Scientist: The target is a PRC-barrel domain-containing protein from Lachnospiraceae: MRFCELQEKDVINVADCCFLGNVCDLDIDEKTGCIRALIVPPPCRWFGMFFRDFEYFIPWKNIKCIGRDIILVDVCLDDAKHKL

The starting minibinder is: NKNSEARKRAIEAKLKNGGPEKLARIVIKLKNLAEEQIEDPEERAELIKRADKILEQIKDYIENGSEGPEEIAEGYLKFLRALLAAIDERKAKQ

The predicted pose of the binder on its target:
């Protein structure tokens, strides 16, 4: 699977049916070459408000399934949010 | 469990407060996932049937504003649990 194919898939959290966004980056363990996590930015940005910029950090172990058009994950959203 | 009730309430809220079309799109993607990944034809057919029932309930909710967001949320969580169990069983056989 090429990374561009992975990026096309919708990331869906099973717990709350939340569309988290699409993969923009990977956290890779440089010693092993393994993917540690998917990096998913939120699908929209807000104007005129003080918001923390954040991204979703989704550990590989929390991926339930990768289909053609979906990546199904099971995370606690509060734990998955990482400030930038 | 406590997490199960919280999940149900989150989905009910999403249905009531502006997302029934979004939930329907997710159910369609999960139905496609079942078609792709579940090899046992009887199990696959049952999962597809459950997904189609949920989609009809969501459609009725959108069109008629009918009672039923709790029933839709419960059906979704049951469907999701069955789908994940079937995916896990497939992985165990490999």
């Amino acid at each position: 699977m090429r990374f561009c194919e992975l990026q096309e898939k919708d990331v869906i959290n099973v717990a709350d049916c939340c569309f988290l966004g699409n993969v923009c980056d990977l956290d890779i363990d440089e010693k092993t070459g393994c993917i540690r996590a998917l990096i998913v930015p939120p699908p929209c940005r807000w104007f005129g408000m003080f918001f923390r910029d954040f991204e979703y950090f989704i550990p590989w172990k929390n991926i339930k399934c990768i289909g053609r058009d979906i990546i199904l994950v099971d995370v606690c959203l509060d734990d998955a949010k990482h400030k930038l | 469990n406590k997490n199960s009730e919280a999940r149900k309430r989150a989905i009910e809220a999403k249905l009531k407060n502006g997302g029934p079309e979004k939930l329907a799109r997710i159910v369609i993607k999960l139905k496609n996932l079942a078609e792709e990944q579940i090899e046992d034809p009887e199990e696959r057919a049952e999962l597809i049937k459950r997904a189609d029932k949920i989609l009809e309930q969501i459609k009725d909710y959108i069109e008629n504003g009918s009672e039923g967001p709790e029933e839709i949320a419960e059906g979704y969580l049951k469907f999701l649990r069955a789908l994940l169990a079937a995916i896990d069983e497939r992985k165990a056989k490999q």

Colleague: All structures and outcomes here are computed rather than measured, so real binding may differ.

Scientist: Binder L33 rests on target C65 and I70, and binder Y76 on target C17. Would L33P+Y76L be considered affinity-maturing?

Colleague: No, predicted affinity stays about flat, so the starting design remains our baseline. Both new side chains keep those partners, which may explain the tolerance.

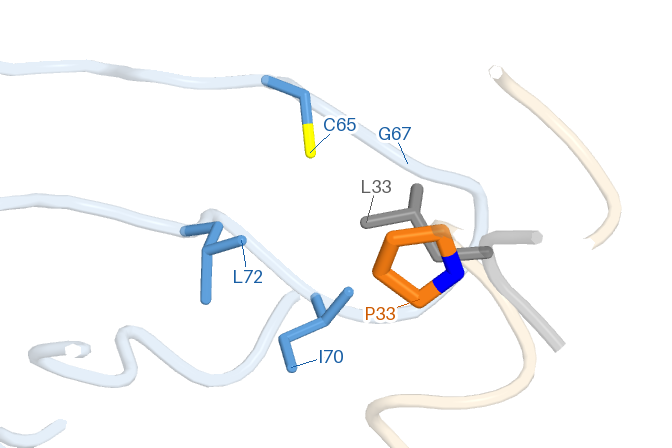
L33P beside target C65, I70 and L72, with the old side chain gray, the new one orange and target residues blue. The close-ups each come from a single predicted structure, whose polar contacts are dashed; some don't hold up in repeat predictions, and the text doesn't count them.

Scientist: Binder K14 touches target C17, and binder L84 target K64. Does K14F+L84V push affinity up or down?

Colleague: Far up in the prediction, making this the baseline. F14 has no steady contact, but V84 meets target V14. The pose shifts, binder K16 reaches target C18, and binder N17 hydrogen-bonds to the target backbone at C17 and F19. That reseating may help, though neither swap is isolated.

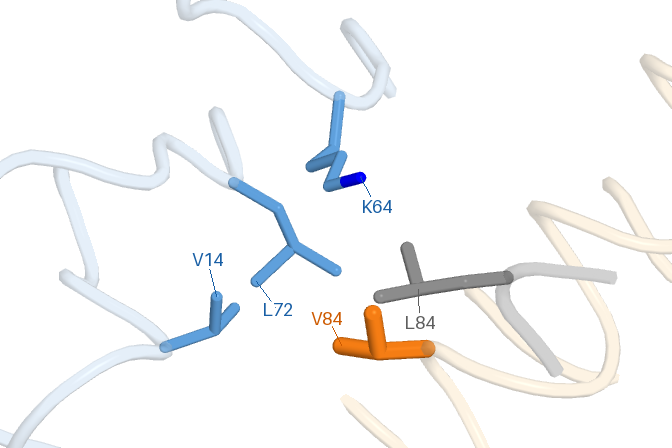
L84V beside target V14, K64 and L72.

Scientist: Binder R7, G19 and D40 have no steady target contact. Does R7G+G19R+D40S make the association less stable?

Colleague: Yes, it is predicted to be less stable. G7 only grazes target D16, and the binder's K16 and N17 contacts vanish, a possible cause.

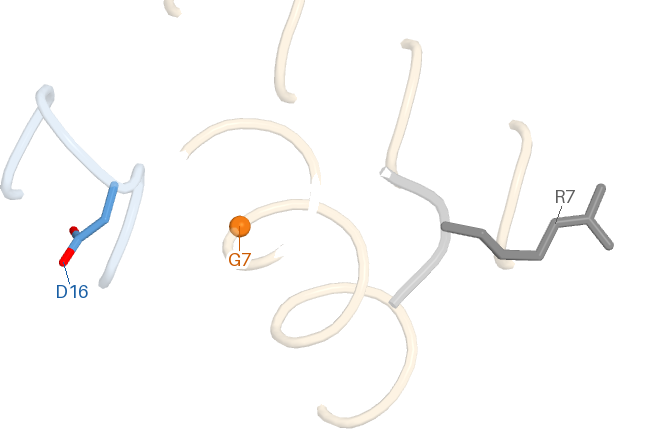
R7G near target D16, with the old binder laid onto the new pose.

Scientist: Binder A10 and E12 also lack steady partners. Is A10N+E12V expected to keep, gain or lose binding?

Colleague: Likely to lose it. Neither replacement engages the target, yet the same K16 and N17 contacts go, suggesting an indirect effect.

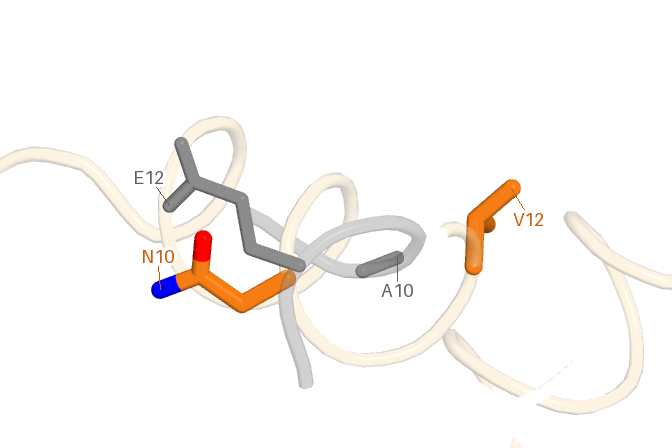
A10N+E12V, with the old binder laid onto the new pose and no target residue close enough to draw.

Scientist: Binder E36 lies against target R68 and hydrogen-bonds to its backbone, while binder N1 and G19 make no lasting contact. Would N1S+G19R+E36D mature affinity?

Colleague: No, it sharply erodes predicted affinity. The shorter D36 trades those contacts for a salt bridge to R68, and binder K16 and N17 disengage again. Either change could contribute.

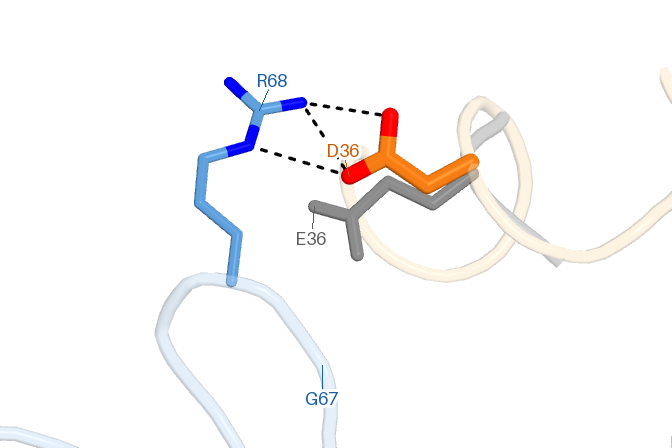
E36D beside target G67 and R68.

Scientist: Neither A6 nor G19 of the binder holds the target. Which way does A6K+G19R push affinity?

Colleague: Down, as modelled. Neither new residue finds a partner. Binder R7 gains target A15 and D16, apparently too little to offset losing the binder's K16 and N17 contacts.

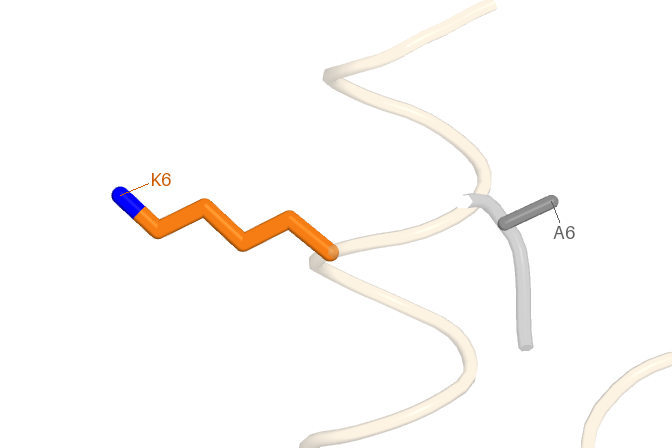
A6K, with the old binder laid onto the new pose and no target residue close enough to draw.

Scientist: Binder Y76 and L80 touch target C17, with Y76 also hydrogen-bonding to its backbone, and binder L87's position, currently I87, meets target C65. Does Y76S+L80G+I87L destabilize the association?

Colleague: No, predicted stability rises, and this step becomes the baseline. L87 keeps C65, while S76 and G80 only skim the target. The pose shifts: binder K16 and N17 let go, binder I26 gains target C17 and C18, and binder R9 pairs with target D78. Smaller side chains on helix 4 may let helix 2 settle better.

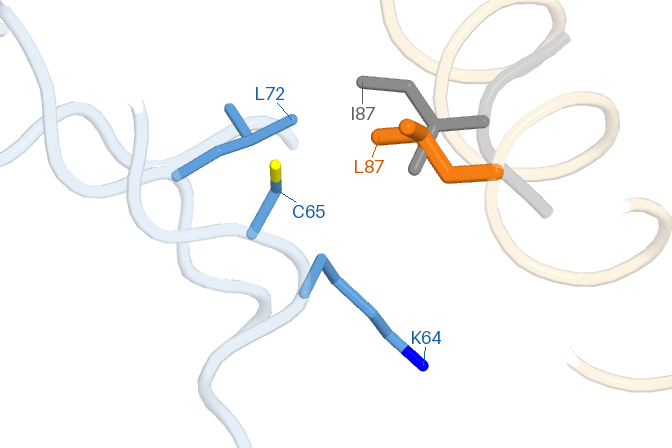
I87L beside target K64, C65 and L72.

Scientist: Binder L77 sits against target D16 and C17, and binder R81 forms a salt bridge with target D74. Should L77G+R81S keep, gain or lose binding?

Colleague: It is expected to lose a great deal. Both small replacements merely brush the target, and binder I26 loses target C18. Removing nonpolar packing and a charge pair together probably explains it.

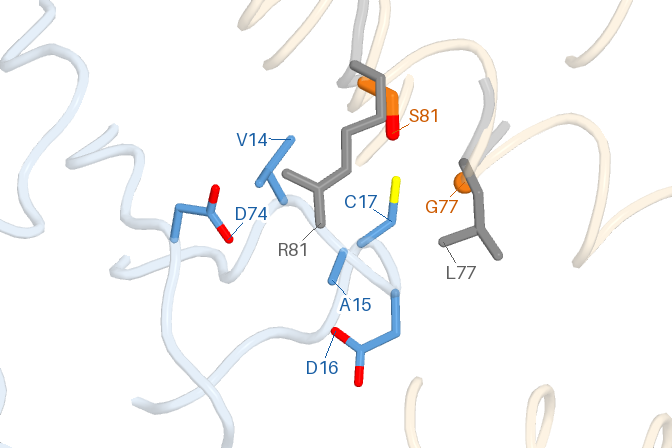
L77G+R81S beside target V14, A15, D16, C17 and D74.

Scientist: Binder S4 has no steady partner, whereas binder L77 has target D16 and C17. Would S4P+L77V count as affinity-maturing?

Colleague: No, computed affinity is about level, so the baseline stays. V77 still touches D16, and binder helix 1 gains contacts, perhaps compensating for the shorter side chain.

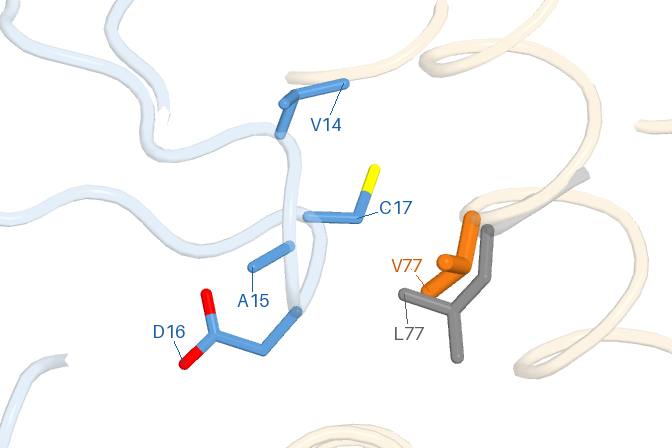
L77V beside target V14, A15, D16 and C17.

Scientist: Binder A10 grazes target D16, binder L23 touches target C17, and binder L77 touches both. Does A10N+L23F+L77V move affinity up or down?

Colleague: Far down, by prediction. N10 and F23 keep similar contacts, but V77 only skims target A15. Salt bridges to target D74 and D78 disappear, as does binder I26's contact with target C18. Since L77V was tolerated before, I suspect the other swaps or the combination.

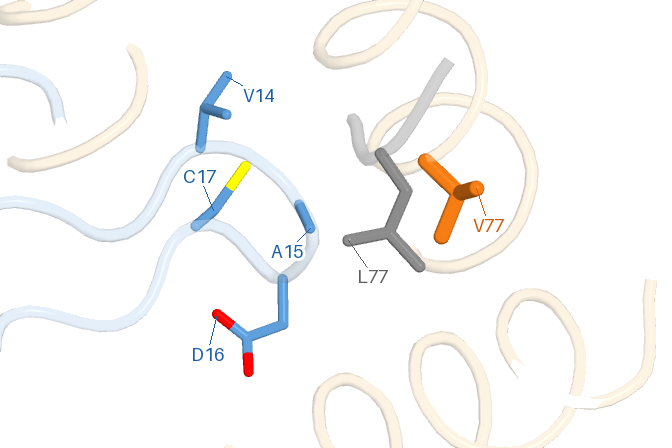
L77V near target V14, A15, D16 and C17.

Scientist: Binder R7 and K59 lack lasting target contacts. Does R7G+K59R make the complex less stable?

Colleague: No, modelled stability is about the same, and the baseline holds. Binder I11 gains target D16 and C17, while the bridge from binder R9 to target D78 goes, suggesting it is replaceable.

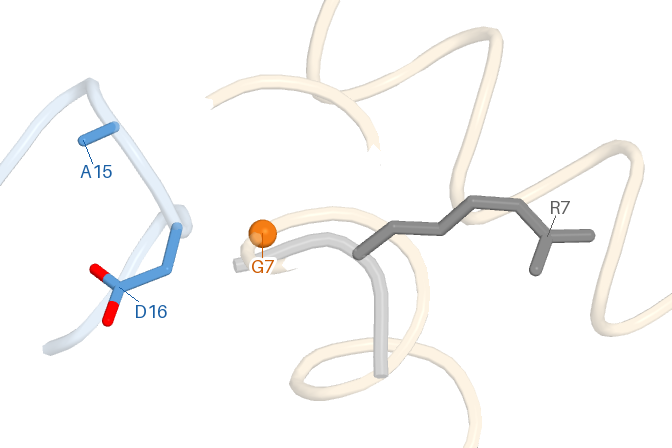
R7G near target A15 and D16.

Scientist: Binder A6 brushes target A15 and D16, and binder E36 holds the backbone of target R68. Would A6K+E36D keep, gain or lose binding?

Colleague: It is predicted to lose binding. K6 has no steady partner, and D36 again substitutes a salt bridge for the backbone bond. Glutamate's extra reach may matter, though this step doesn't isolate it.

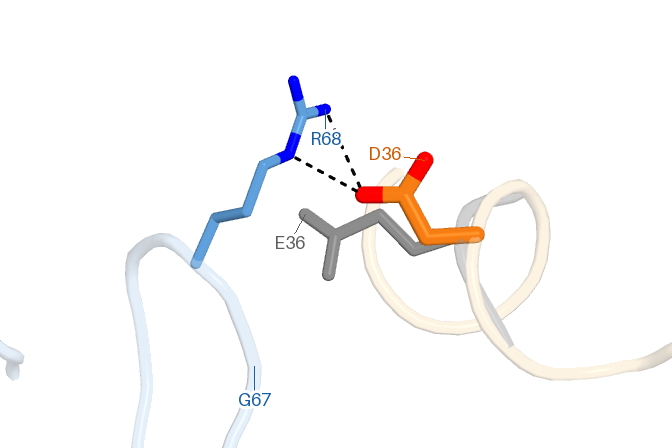
E36D near target G67 and R68.

Scientist: Binder K29 pairs with target D10 and lies across target I12 and I70, while binder S76 skims target C17. Is K29I+S76F an affinity-maturing change?

Colleague: No, predicted affinity erodes badly. I29 keeps the nonpolar contacts but cannot form the salt bridge. F76 meets C17 while binder I26 loses target C17 and C18, so the ring may be displacing helix 2.

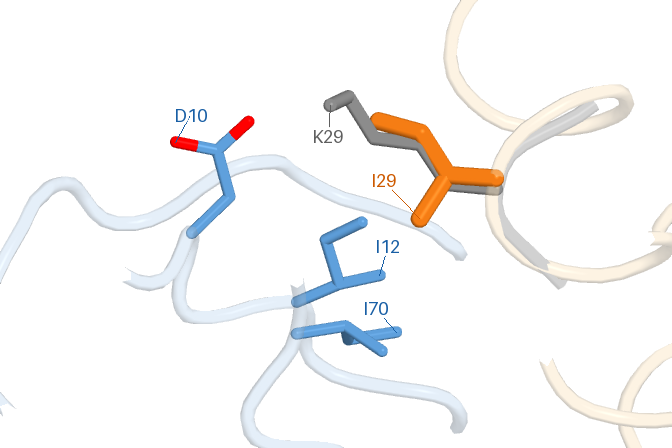
K29I beside target D10, I12 and I70.

Scientist: Binder R7 has no steady partner, binder L23 touches target C17, and binder G80 grazes target V14. Does R7G+L23F+G80L raise or lower affinity?

Colleague: It greatly lowers computed affinity. F23 keeps C17, and L80 reaches target V14, C17 and L72. However, binder I26 and K29 lose packing, so added bulk may come at helix 2's expense.

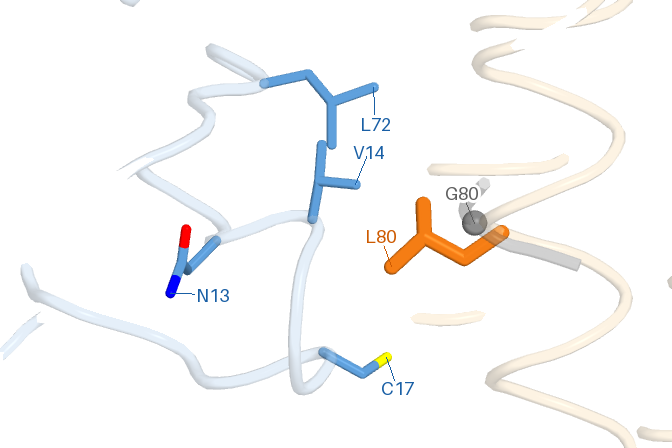
G80L beside target V14, C17 and L72.

Scientist: Binder A6 lightly touches target A15 and D16, and binder L87 rests on target C65. Does A6K+L87F weaken the association?

Colleague: Yes, it is predicted to weaken. F87 adds target L72, but K6 finds no partner and binder R9 loses target D78. That bridge seemed replaceable earlier, so the contacts don't clearly explain this.

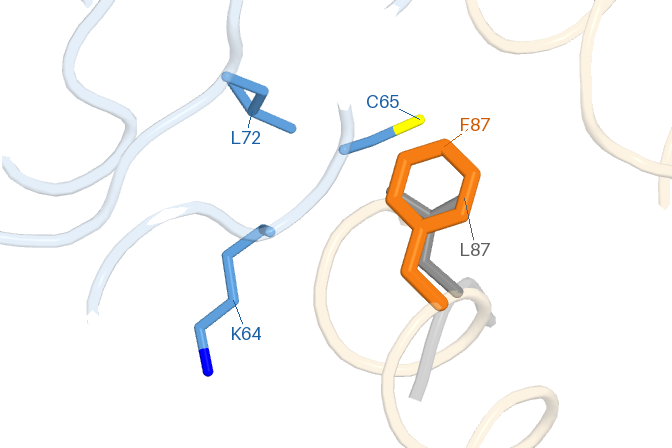
L87F beside target K64, C65 and L72.

Scientist: Binder L23 touches target C17, binder I26 covers target I12, C17 and C18, and binder L33 covers target C65, I70 and L72. Is L23F+I26M+L33R expected to keep, gain or lose binding?

Colleague: Likely to lose heavily. No reliable pose emerges, so there are no contacts to read. Placing arginine's charge on a nonpolar patch is one plausible cause.

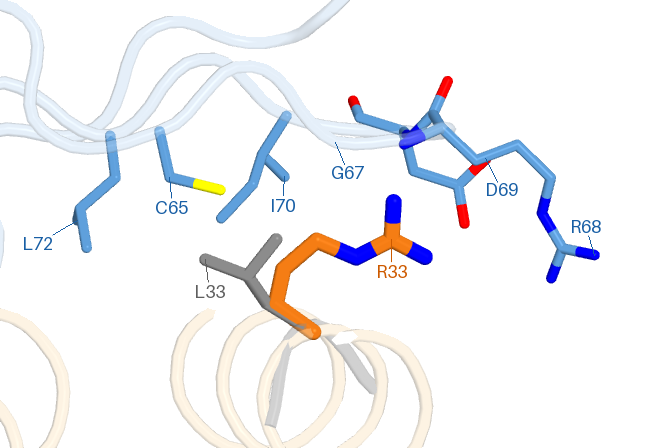
L33R laid onto the earlier design's pose, near target C65, I70 and L72.

Scientist: Binder S76 and L83 graze target C17 and L72 respectively, and binder R81 pairs with target D74. Would S76Q+R81I+L83I mature affinity?

Colleague: No, modelled affinity falls steeply. Q76 touches C17 and hydrogen-bonds to target D16's backbone, and I83 still grazes L72. Losing the D74 salt bridge and some packing by binder I26 and K29 probably outweighs the gains.

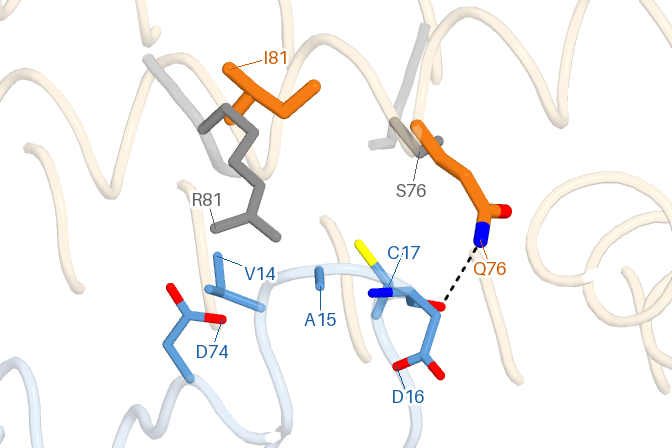
S76Q+R81I beside target D16, C17 and D74.

Scientist: Binder I26 lies on target I12, C17 and C18, and binder L33 on target C65, I70 and L72. Does I26K+L33Y push affinity up or down?

Colleague: Far down in the prediction, with no trustworthy pose. Lysine's charge or tyrosine's bulk may be a poor fit for these nonpolar surfaces.

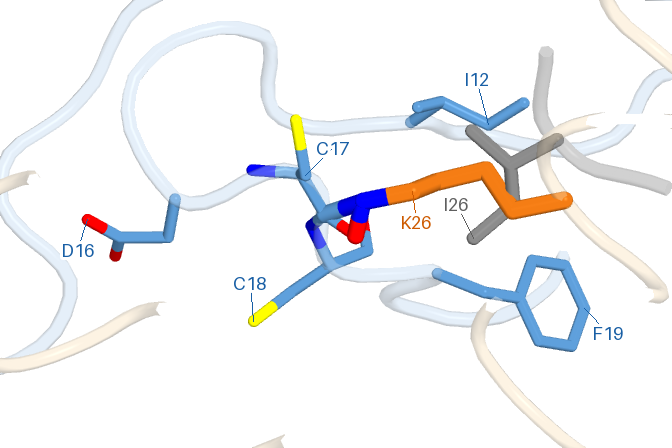
I26K near target I12, C17 and C18.

Scientist: Which design comes out best?

Colleague: The one carrying K14F+Y76S+L80G+L84V+I87L, which has a confidently modelled interface and is predicted to bind far better than the start: NKNSEARKRAIEAFLKNGGPEKLARIVIKLKNLAEEQIEDPEERAELIKRADKILEQIKDYIENGSEGPEEIAEGSLKFGRALVAALDERKAKQ

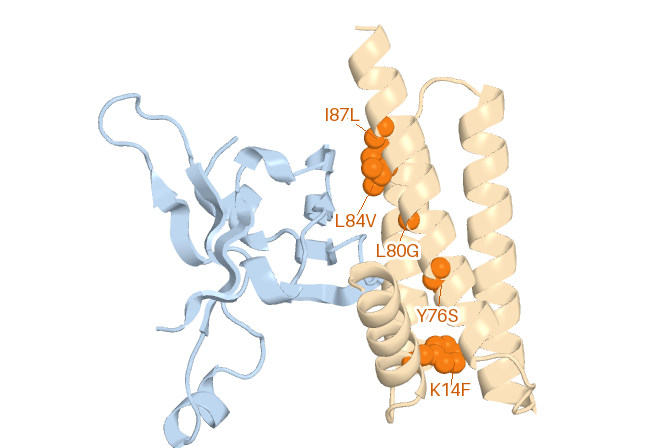
The final complex, with the target pale blue, the binder pale orange and side chains that differ from the start as orange spheres.

Scientist: What does this target want from a binder?

Colleague: The predictions favor aliphatic side chains on two binder helices. On helix 2, L23 and I26 cover the area around target C17, and L33 covers target C65, I70 and L72. On helix 4, L77 meets target D16 and C17, V84 meets target V14 and K64, and L87 meets target C65. Small residues at binder positions 76 and 80 seem to leave room for this fit.

Around that core, they favor binder K29, R81 and D88 pairing with target D10, D74 and K64 respectively, and binder E36 reaching the backbone of target R68. They disfavor designs with charge at binder positions 26 or 33, renewed bulk at 76 or 80, glycine at 77, or the swaps A6K, G19R, L23F and E36D. All these swaps come in combinations, so each individual preference remains an inference.